# Nanobody design against a GNAT family acetyltransferase

The target is a GNAT family acetyltransferase from Actinomycetota.

Target sequence, possibly one domain of the protein: MYMSQSELEPRLFVAADIDSALELNNANSPSVGEIDRSQLEFLIEHSLYSFAIGTAQLHAFCITFAPGAPYTSVNYQWFSRKYSDFVYLDRIVVRENMRNQSLGAKLYAAVEQRMLKDRCAPLLTCEVNLKPPNLGSIRFHNRIGFSEVGQQDSKPGLTVSLLAKTIL

Starting nanobody, numbered sequentially along the chain: QVQLQESGGGLVQPGGSLRLSCTASESIFMLQTIGWYRQISGKERELVARIRRAEGGTDYSDSVKGRFTITRDNTKNTVYLQMNSLKRGDTAVYYCNALRTGILSSKNIWGQGTQVTVSS

This is the structural model for those sequences.
């Protein structure tokens, strides 16, 4: 019953992953907003980098955007007003039974390595819940080198910490 | 939909210079390639110069090597074609072209073109 080490390594997201990614995204609601297939296809088609972990059934995936994407997230828009040159990490989704295997860190590393290879932007950006706090996520992002660059109320009852990491 | 807008064409004497600009409506890092083709009257479009996304690799047609230089400005989502030592044979409509290879689809995108005329 052992998974090979290669099955836990990031690879590029491909069209065949859509059904599993949709199921995985919506199984993690409400912490990750529920979407239909056409909404997921929109995110993927406009993504700069998307990585997946898994085979037929995904264990994890992520979606990023460059500036200028037709994406209406208030947090993405906040970064777009402040910076001209960044990559925004929209989501990392990890299957519940696969947590504690560093899959989120692996996905961040894959994004960062691709940003370095492409030399596309000096900043990687994201947000974490501050009120109510997601303490584990706050500690994790601080540990991997993110710093707070702002805060906002992204919706009623939710304040986020807006984070950036310099990628050289 | 990614849009490409060219500018910088015009009339110039032989030996002169022009700089063409092409601005993309999304980050040029969404584009696998971006560059310039030209159509000389009565001929098919031909590659002039292009930049590949990774490492900034470039391709030039033999007819323009040493005279034309393609560069990019990522913060303005713009590529430039610096055209030096222009010849009458460079007279053409110059088109910006990009290959947008998304995860779900691939699109070959063309600008509207800008006229370059080399005449005394």
């Amino acid at each position: 019953m052992y998974m090979s080490q290669s099955e836990l390594e990031p690879r590029l997201f491909v069209a065949a992953d859509i059904d599993s990614a949709l199921e995985l995204n919506n199984a993690n609601s409400p912490s990750v907003g529920e979407i239909d297939r056409s909404q997921l296809e929109f995110l993927i088609e406009h993504s700069l980098y998307s990585f997946a972990i898994g085979t037929a059934q995904l264990h994890a995936f992520c979606i990023t955007f460059a500036p200028g994407a037709p994406y209406t997230s208030v947090n993405y828009q906040w970064f777009s007003r402040k910076y001209s040159d960044f990559v925004y990490l929209d989501r990392i989704v990890v299957r519940e039974n696969m947590r504690n295997q560093s899959l989120g860190a692996k996905l961040y590393a894959a994004v960062e390595q691709r940003m370095l290879k492409d030399r596309c932007a000096p900043l990687l950006t994201c947000e974490v819940n501050l009120k109510p706090p997601n303490l584990g996520s706050i500690r994790f992002h601080n540990r991997i080198g993110f710093s707070e660059v702002g805060q906002q109320d992204s919706k009623p009852g939710l304040t986020v910490s807006l984070l950036a990491k310099t990628i050289l | 939909q990614v849009q490409l807008q060219e500018s910088g064409g015009g009339l110039v004497q032989p030996g002169g210079s022009l700089r063409l600009s092409c601005t993309a409506s999304e980050s040029i890092f969404m584009l696998q390639t971006i560059g310039w083709y030209r159509q000389i009257s009565g001929k098919e479009r031909e590659l002039v110069a292009r930049i590949r996304r990774a490492e900034g690799g470039t391709d030039y047609s033999d007819s323009v090597k040493g005279r034309f230089t393609i560069t990019r400005d990522n913060t303005k989502n713009t590529v430039y074609l610096q055209m030096n030592s222009l010849k009458r044979g460079d007279t053409a409509v110059y088109y910006c072209n990009a290959l947008r290879t998304g995860i779900l689809s691939s699109k070959n995108i063309w600008g509207q073109g800008t006229q370059v005329t080399v005449s005394s």

All structures described here, and every gain, loss or neutral effect, are computed estimates rather than measurements.

## Trial 1: E26I

E26I, in CDR1, scores below the starting design. Glu26 only grazes the target's His46, Gly68, Ala69 and Pro70, and isoleucine retains just the brush with Gly68. Elsewhere, binder Met30 and Ile103 gain contact with target Ala66 and Ala15, respectively, but Arg100 loses its salt bridge to target Glu45 and Leu104 leaves target Ile44. These indirect losses may outweigh the gains.

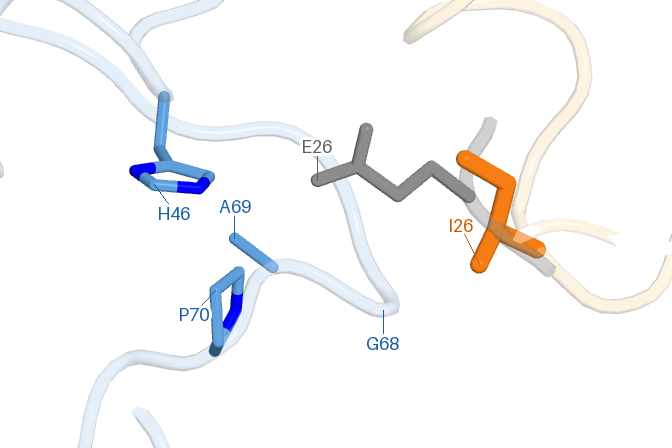
E26I near target His46, Gly68, Ala69 and Pro70, with the old side chain gray, the new one orange and target residues blue. The close-ups each come from a single predicted structure, whose polar contacts are dashed; the text counts only contacts that most of the models share.

## Trial 2: S105E

The predicted effect of S105E, in CDR3, is negative. Ser105 hydrogen-bonds to the target's Glu45 through both backbone and side chain. Glutamate gives up those bonds and sets one negative charge beside another, so repulsion probably adds to the cost.

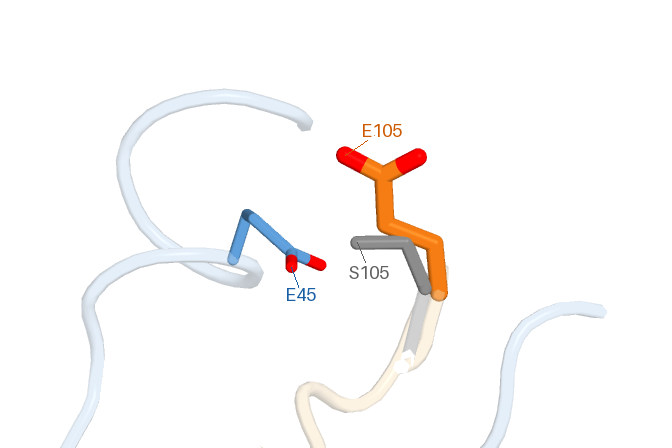
S105E beside target Glu45.

## Trial 3: M30T

With M30T in CDR1, the nanobody scores below the running best, still the starting design. Met30 lies against the target's His46, Ser47 and Leu48, whereas the variant cannot be placed reliably. A short, branched threonine may lack the reach to cover this stretch as flexible methionine does.

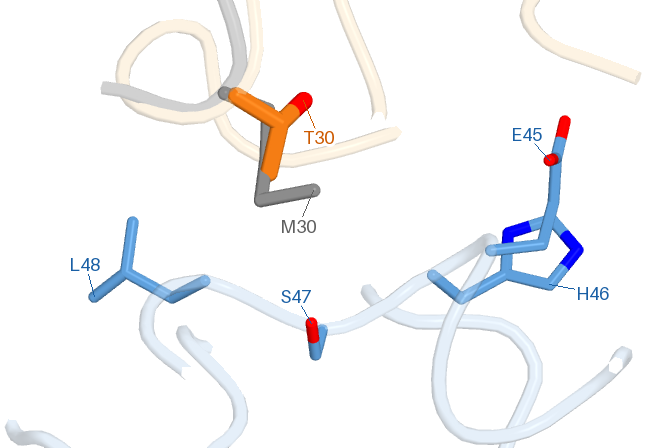
M30T with target Glu45, His46, Ser47 and Leu48.

## Trial 4: F29T

F29T, at the neighboring CDR1 position, has a negative predicted effect. Phe29 rests on the target's Cys120. The threonine variant's pose is uncertain, but a plausible cost is the loss of the ring's broad surface against this target loop.

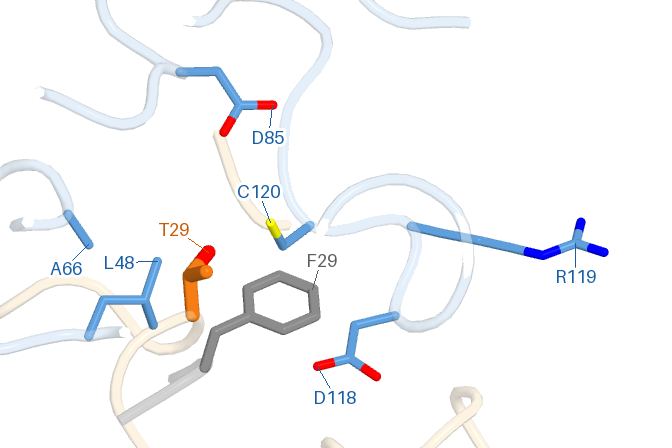
F29T among target residues including Ala66, Asp85 and Cys120.

## Trial 5: E26H

E26H scores far below the running best. The binder's Glu26 has only glancing contacts, and no dependable pose emerges with histidine, so the contacts do not explain the size of the drop. Both isoleucine and histidine remove a negative charge, which may matter to CDR1 indirectly.

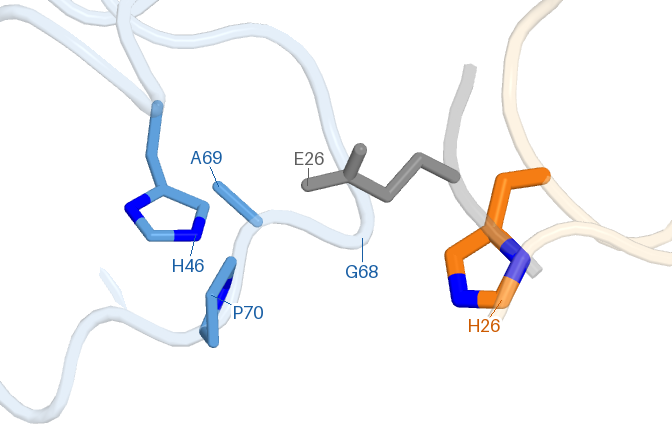
E26H near target His46, Gly68, Ala69 and Pro70.

## Trial 6: G102K/I103V

For the CDR3 pair G102K/I103V, the predicted effect is strongly negative. Gly102 skims the target's Glu45, while Ile103 sits on a hydrophobic patch formed by target Phe13, Val14 and Ile44. Lysine might seem a natural partner for Glu45, but there is no trustworthy pose to show such a pairing. Its added bulk and charge cannot be separated from the shortening at 103.

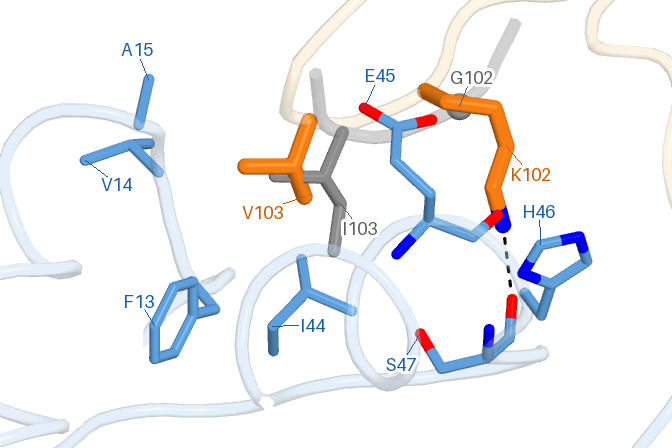
G102K/I103V with target residues including Phe13, Val14, Ile44 and Glu45.

## Trial 7: S27G/I103L

S27G/I103L, spanning CDR1 and CDR3, scores far below the running best. Ser27 lightly touches the target's Ala66 and Pro67, and Ile103 occupies the hydrophobic patch. The variant's placement is unresolved. Glycine could loosen CDR1, or leucine's different branching could fit the patch poorly, but neither mutation is tested alone.

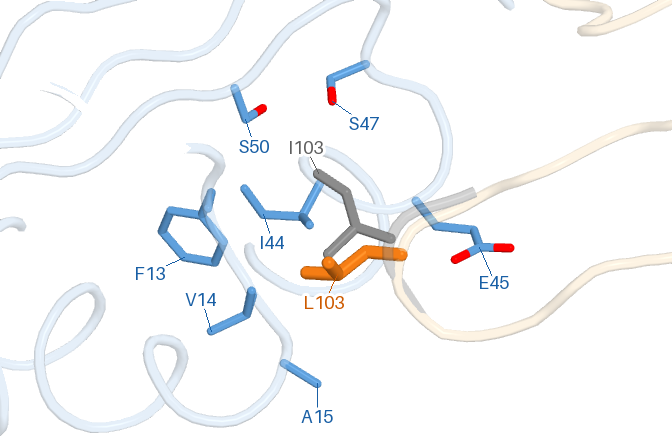
The I103L mutation with target residues including Phe13, Val14 and Ile44.

## Trial 8: R53D

The predicted effect of R53D, in CDR2, is roughly neutral. Arg53 sits near the target's Arg114, a pairing of like charges. Aspartate removes that pairing but finds no stable target contact, suggesting that the repulsion costs little here. Arg53 is kept.

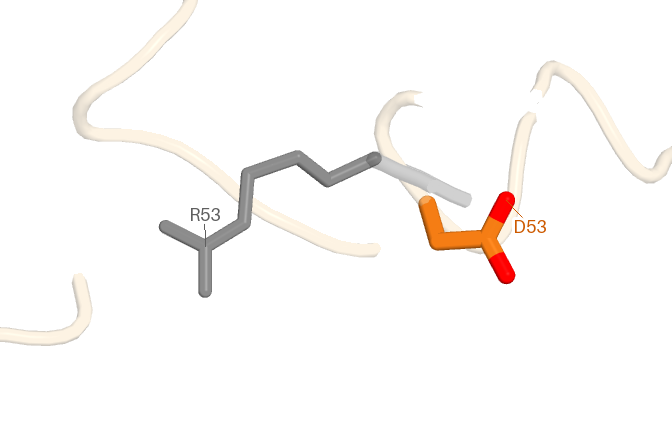
R53D, with the old binder laid onto the new pose and no target residue near enough to draw.

## Trial 9: R100D

Reversing a CDR3 charge with R100D has a large negative predicted effect. Arg100 forms a salt bridge with the target's Glu45 and hydrogen-bonds to its backbone. The variant has no reliable pose, but aspartate would be expected to forfeit both interactions and could repel the glutamate.

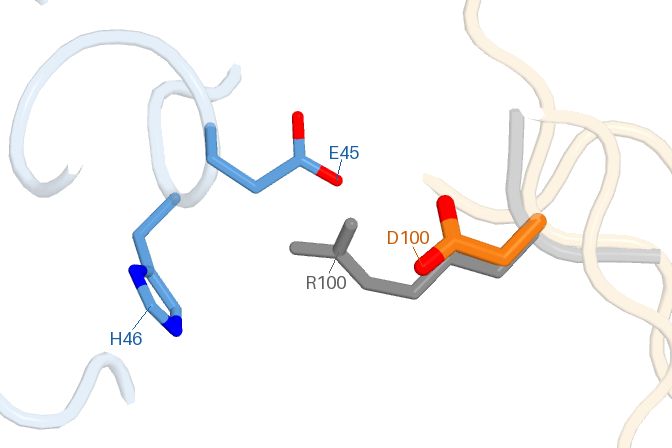
R100D laid onto the earlier design's pose, beside target Glu45 and His46.

## Trial 10: R100K

R100K, which preserves the positive charge, scores below the running best. Its position on the target is uncertain, so it is unclear whether lysine reaches target Glu45. Together with the larger drop for aspartate, this suggests that charge helps, while arginine's length and flat, hydrogen-bonding guanidinium group supply something more.

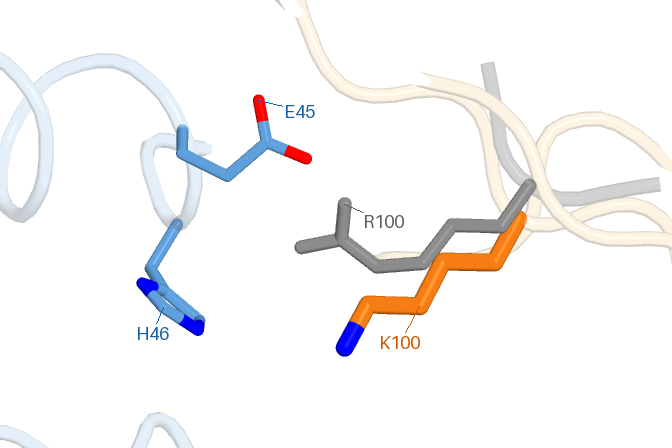
R100K beside target Glu45 and His46.

## Trial 11: F29Y

F29Y scores above the starting design and becomes the running best. Where Phe29 contacts only the target's Cys120, Tyr29 also lies against Ala66, Asp85 and Ala121 and forms a hydrogen bond with Asp85. The added hydroxyl appears to give the ring a polar anchor without sacrificing its packing.

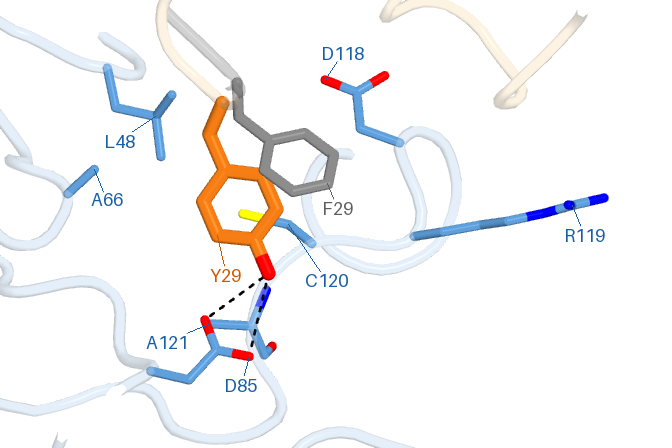
F29Y with target residues including Ala66, Asp85, Cys120 and Ala121.

## Trial 12: Y29R

Changing the same position again with Y29R has a positive predicted effect, and Arg29 is carried forward. The tyrosine's hydrogen bond to target Asp85 gives way to a salt bridge. Arginine also lies along the target's Ala66, Pro67 and Cys120 and hydrogen-bonds to the Cys120 backbone.

Elsewhere, the binder's framework residue Asn74 gains a hydrogen bond to that same backbone, while Ser105 loses its backbone bond to target Glu45. A long side chain with a positive tip seems to suit a site offering both packing surface and an acidic partner.

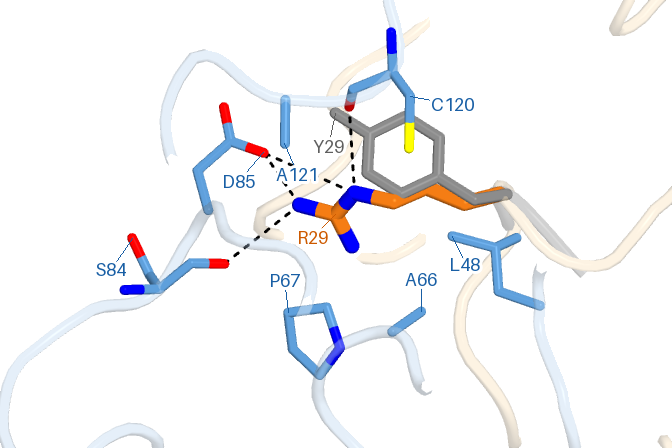
Y29R with target residues including Ala66, Pro67, Asp85 and Cys120.

## Trial 13: G102E/L104I

The CDR3 combination G102E/L104I scores far below the Arg29 design. Beforehand, Gly102 just brushes the target's Glu45, and Leu104 contacts target Ala15, Glu41 and Glu45, bonding to the last through its own backbone. No credible pose is obtained afterward. An acid at 102 could repel Glu45, and isoleucine's branching near the backbone could disturb the fit at 104; either or both may be responsible.

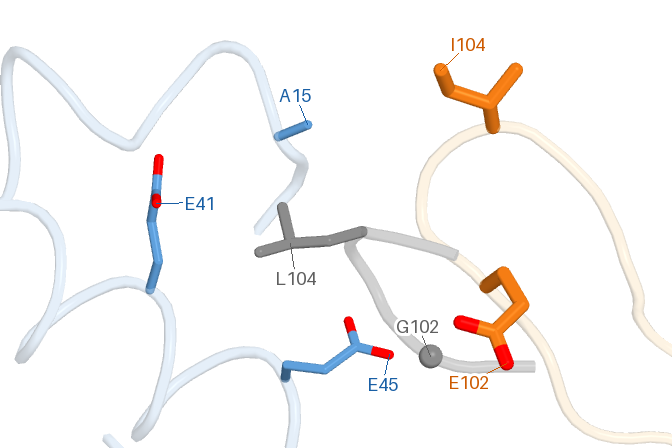
G102E/L104I laid onto the earlier design's pose, with target Ala15, Glu41 and Glu45.

## Trial 14: R29G

The predicted effect of R29G is strongly negative. Glycine removes the side chain that pairs with target Asp85 and lies against Ala66, Pro67 and Cys120, and the modelled complex becomes uncertain. The result supports an anchoring role for Arg29, although extra flexibility in CDR1 may contribute.

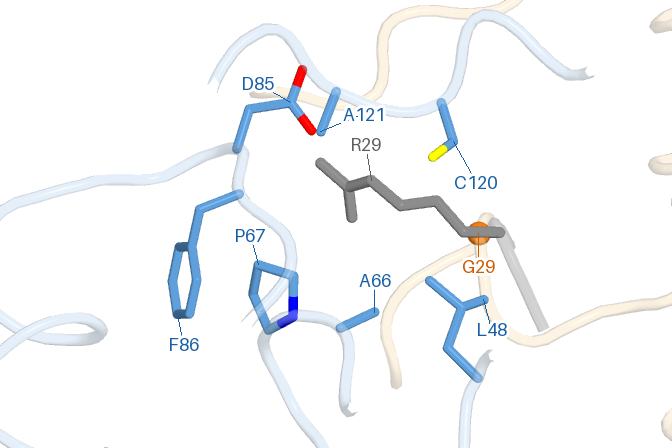
R29G with target residues including Ala66, Pro67, Asp85 and Cys120.

## Trial 15: G102N/I103A

G102N/I103A scores above the running best, and both mutations are carried forward with Arg29. Whereas Gly102 hardly meets the target's Glu45, Asn102 rests against it and hydrogen-bonds to its side chain and backbone. Ala103 keeps isoleucine's contacts with target Phe13 and Val14 but not Ile44. Binder Leu104 picks up Ile44, while losing its backbone bond to Glu45.

A neutral amide can donate hydrogen bonds to an acid without charge repulsion, and a smaller neighbor may let the loop settle. Neither mutation is isolated, so the gain belongs to the pair.

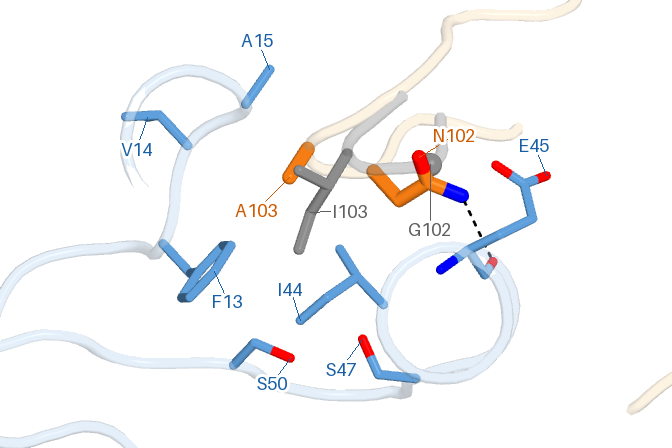
G102N/I103A with target residues including Phe13, Val14, Ile44 and Glu45.

## Trial 16: A103Y

With A103Y, the design scores far below the new running best. Ala103 touches the target's Phe13 and Val14, whereas tyrosine lies against Ala15, Ile18, Ile44 and Glu45. Binder Asn102 loses its packing against Glu45 and its bond to that residue's backbone, and Leu104 loses target Ala15. The bulky ring seems to win its contacts at its neighbors' expense.

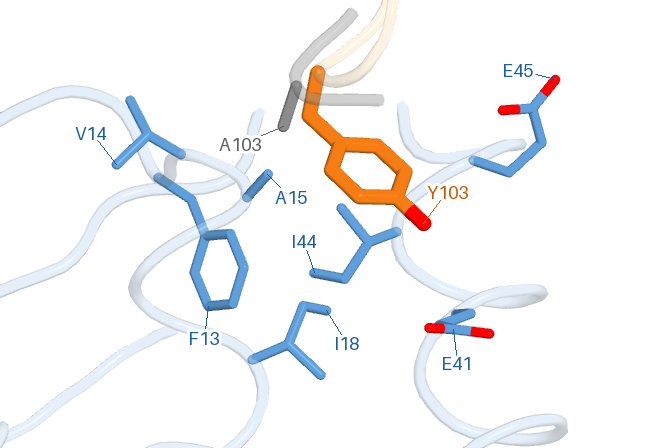
A103Y with target residues including Phe13, Val14, Ala15, Ile18, Ile44 and Glu45.

## Trial 17: L104Q

L104Q, in CDR3, has a strongly negative predicted effect. Leu104 nestles against the target's helical residues Ala15, Glu41, Ile44 and Glu45, and the glutamine variant cannot be positioned with confidence. Despite the glutamates, this spot probably favors a nonpolar side chain, since their carbon stems can join alanine and isoleucine in a hydrophobic surface.

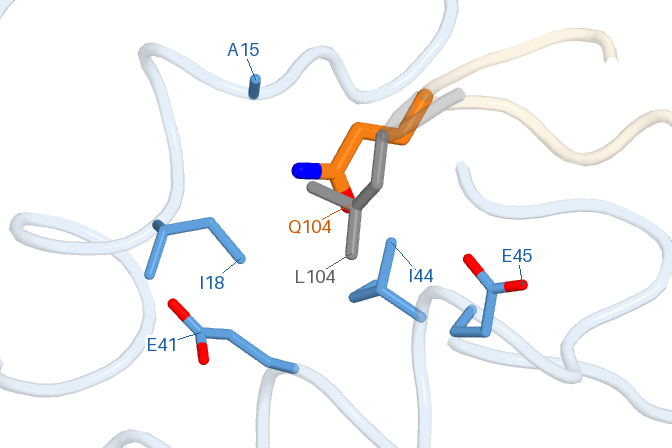
L104Q with target Ala15, Ile18, Glu41, Ile44 and Glu45.

## The final design: F29R/G102N/I103A

The overall best design carries F29R/G102N/I103A. It scores far above the starting nanobody, and its interface is predicted with confidence.

Final sequence: QVQLQESGGGLVQPGGSLRLSCTASESIRMLQTIGWYRQISGKERELVARIRRAEGGTDYSDSVKGRFTITRDNTKNTVYLQMNSLKRGDTAVYYCNALRTNALSSKNIWGQGTQVTVSS

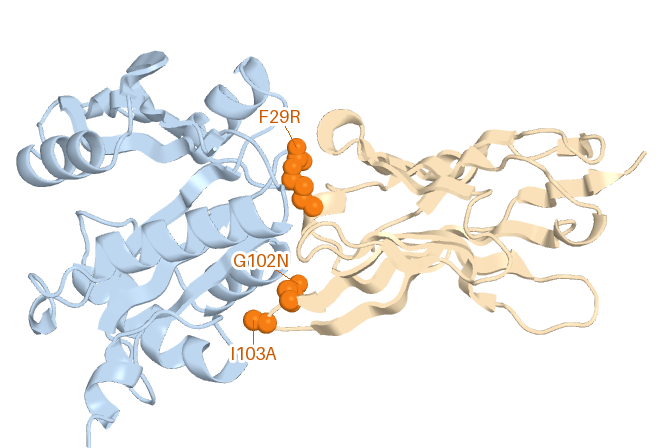
The whole final complex, with the target pale blue, the binder pale orange and side chains that differ from the start as orange spheres.

## What this target wants from a binder

The predictions favor a CDR3 that surrounds the target's helical Glu45 with positive charge and hydrogen-bond donors, here Arg100, Asn102 and Ser105. Next to these they favor nonpolar contact, with Ala103 on target Phe13 and Val14, and Leu104 against target Ala15, Glu41, Ile44 and Glu45. Asn102 and Ala103 are supported as an improvement only in combination.

In CDR1, position 29 does best with a long side chain that can both lie against target Cys120 and engage Asp85: arginine scores above tyrosine, and tyrosine above phenylalanine. Met30 covers the target from His46 to Leu48, and Glu26 is preferred to both replacements tried, for unclear reasons.

CDR2 and the framework complete the final model. Binder Arg53 forms a salt bridge with target Asp118, while Glu55, Arg72, Asn74 and Thr75 meet target Lys117, Asp118, Cys120 and Asp85, respectively. Their importance is unsettled, as only Arg53 is mutated, in a design lacking that bridge.

The predictions disfavor acidic residues at binder positions 100 and 105, lysine at 100, threonine or glycine at 29, threonine at 30, bulky tyrosine at 103 and polar glutamine at 104. Charged residues at 102 also warrant caution, though they appear only alongside other mutations.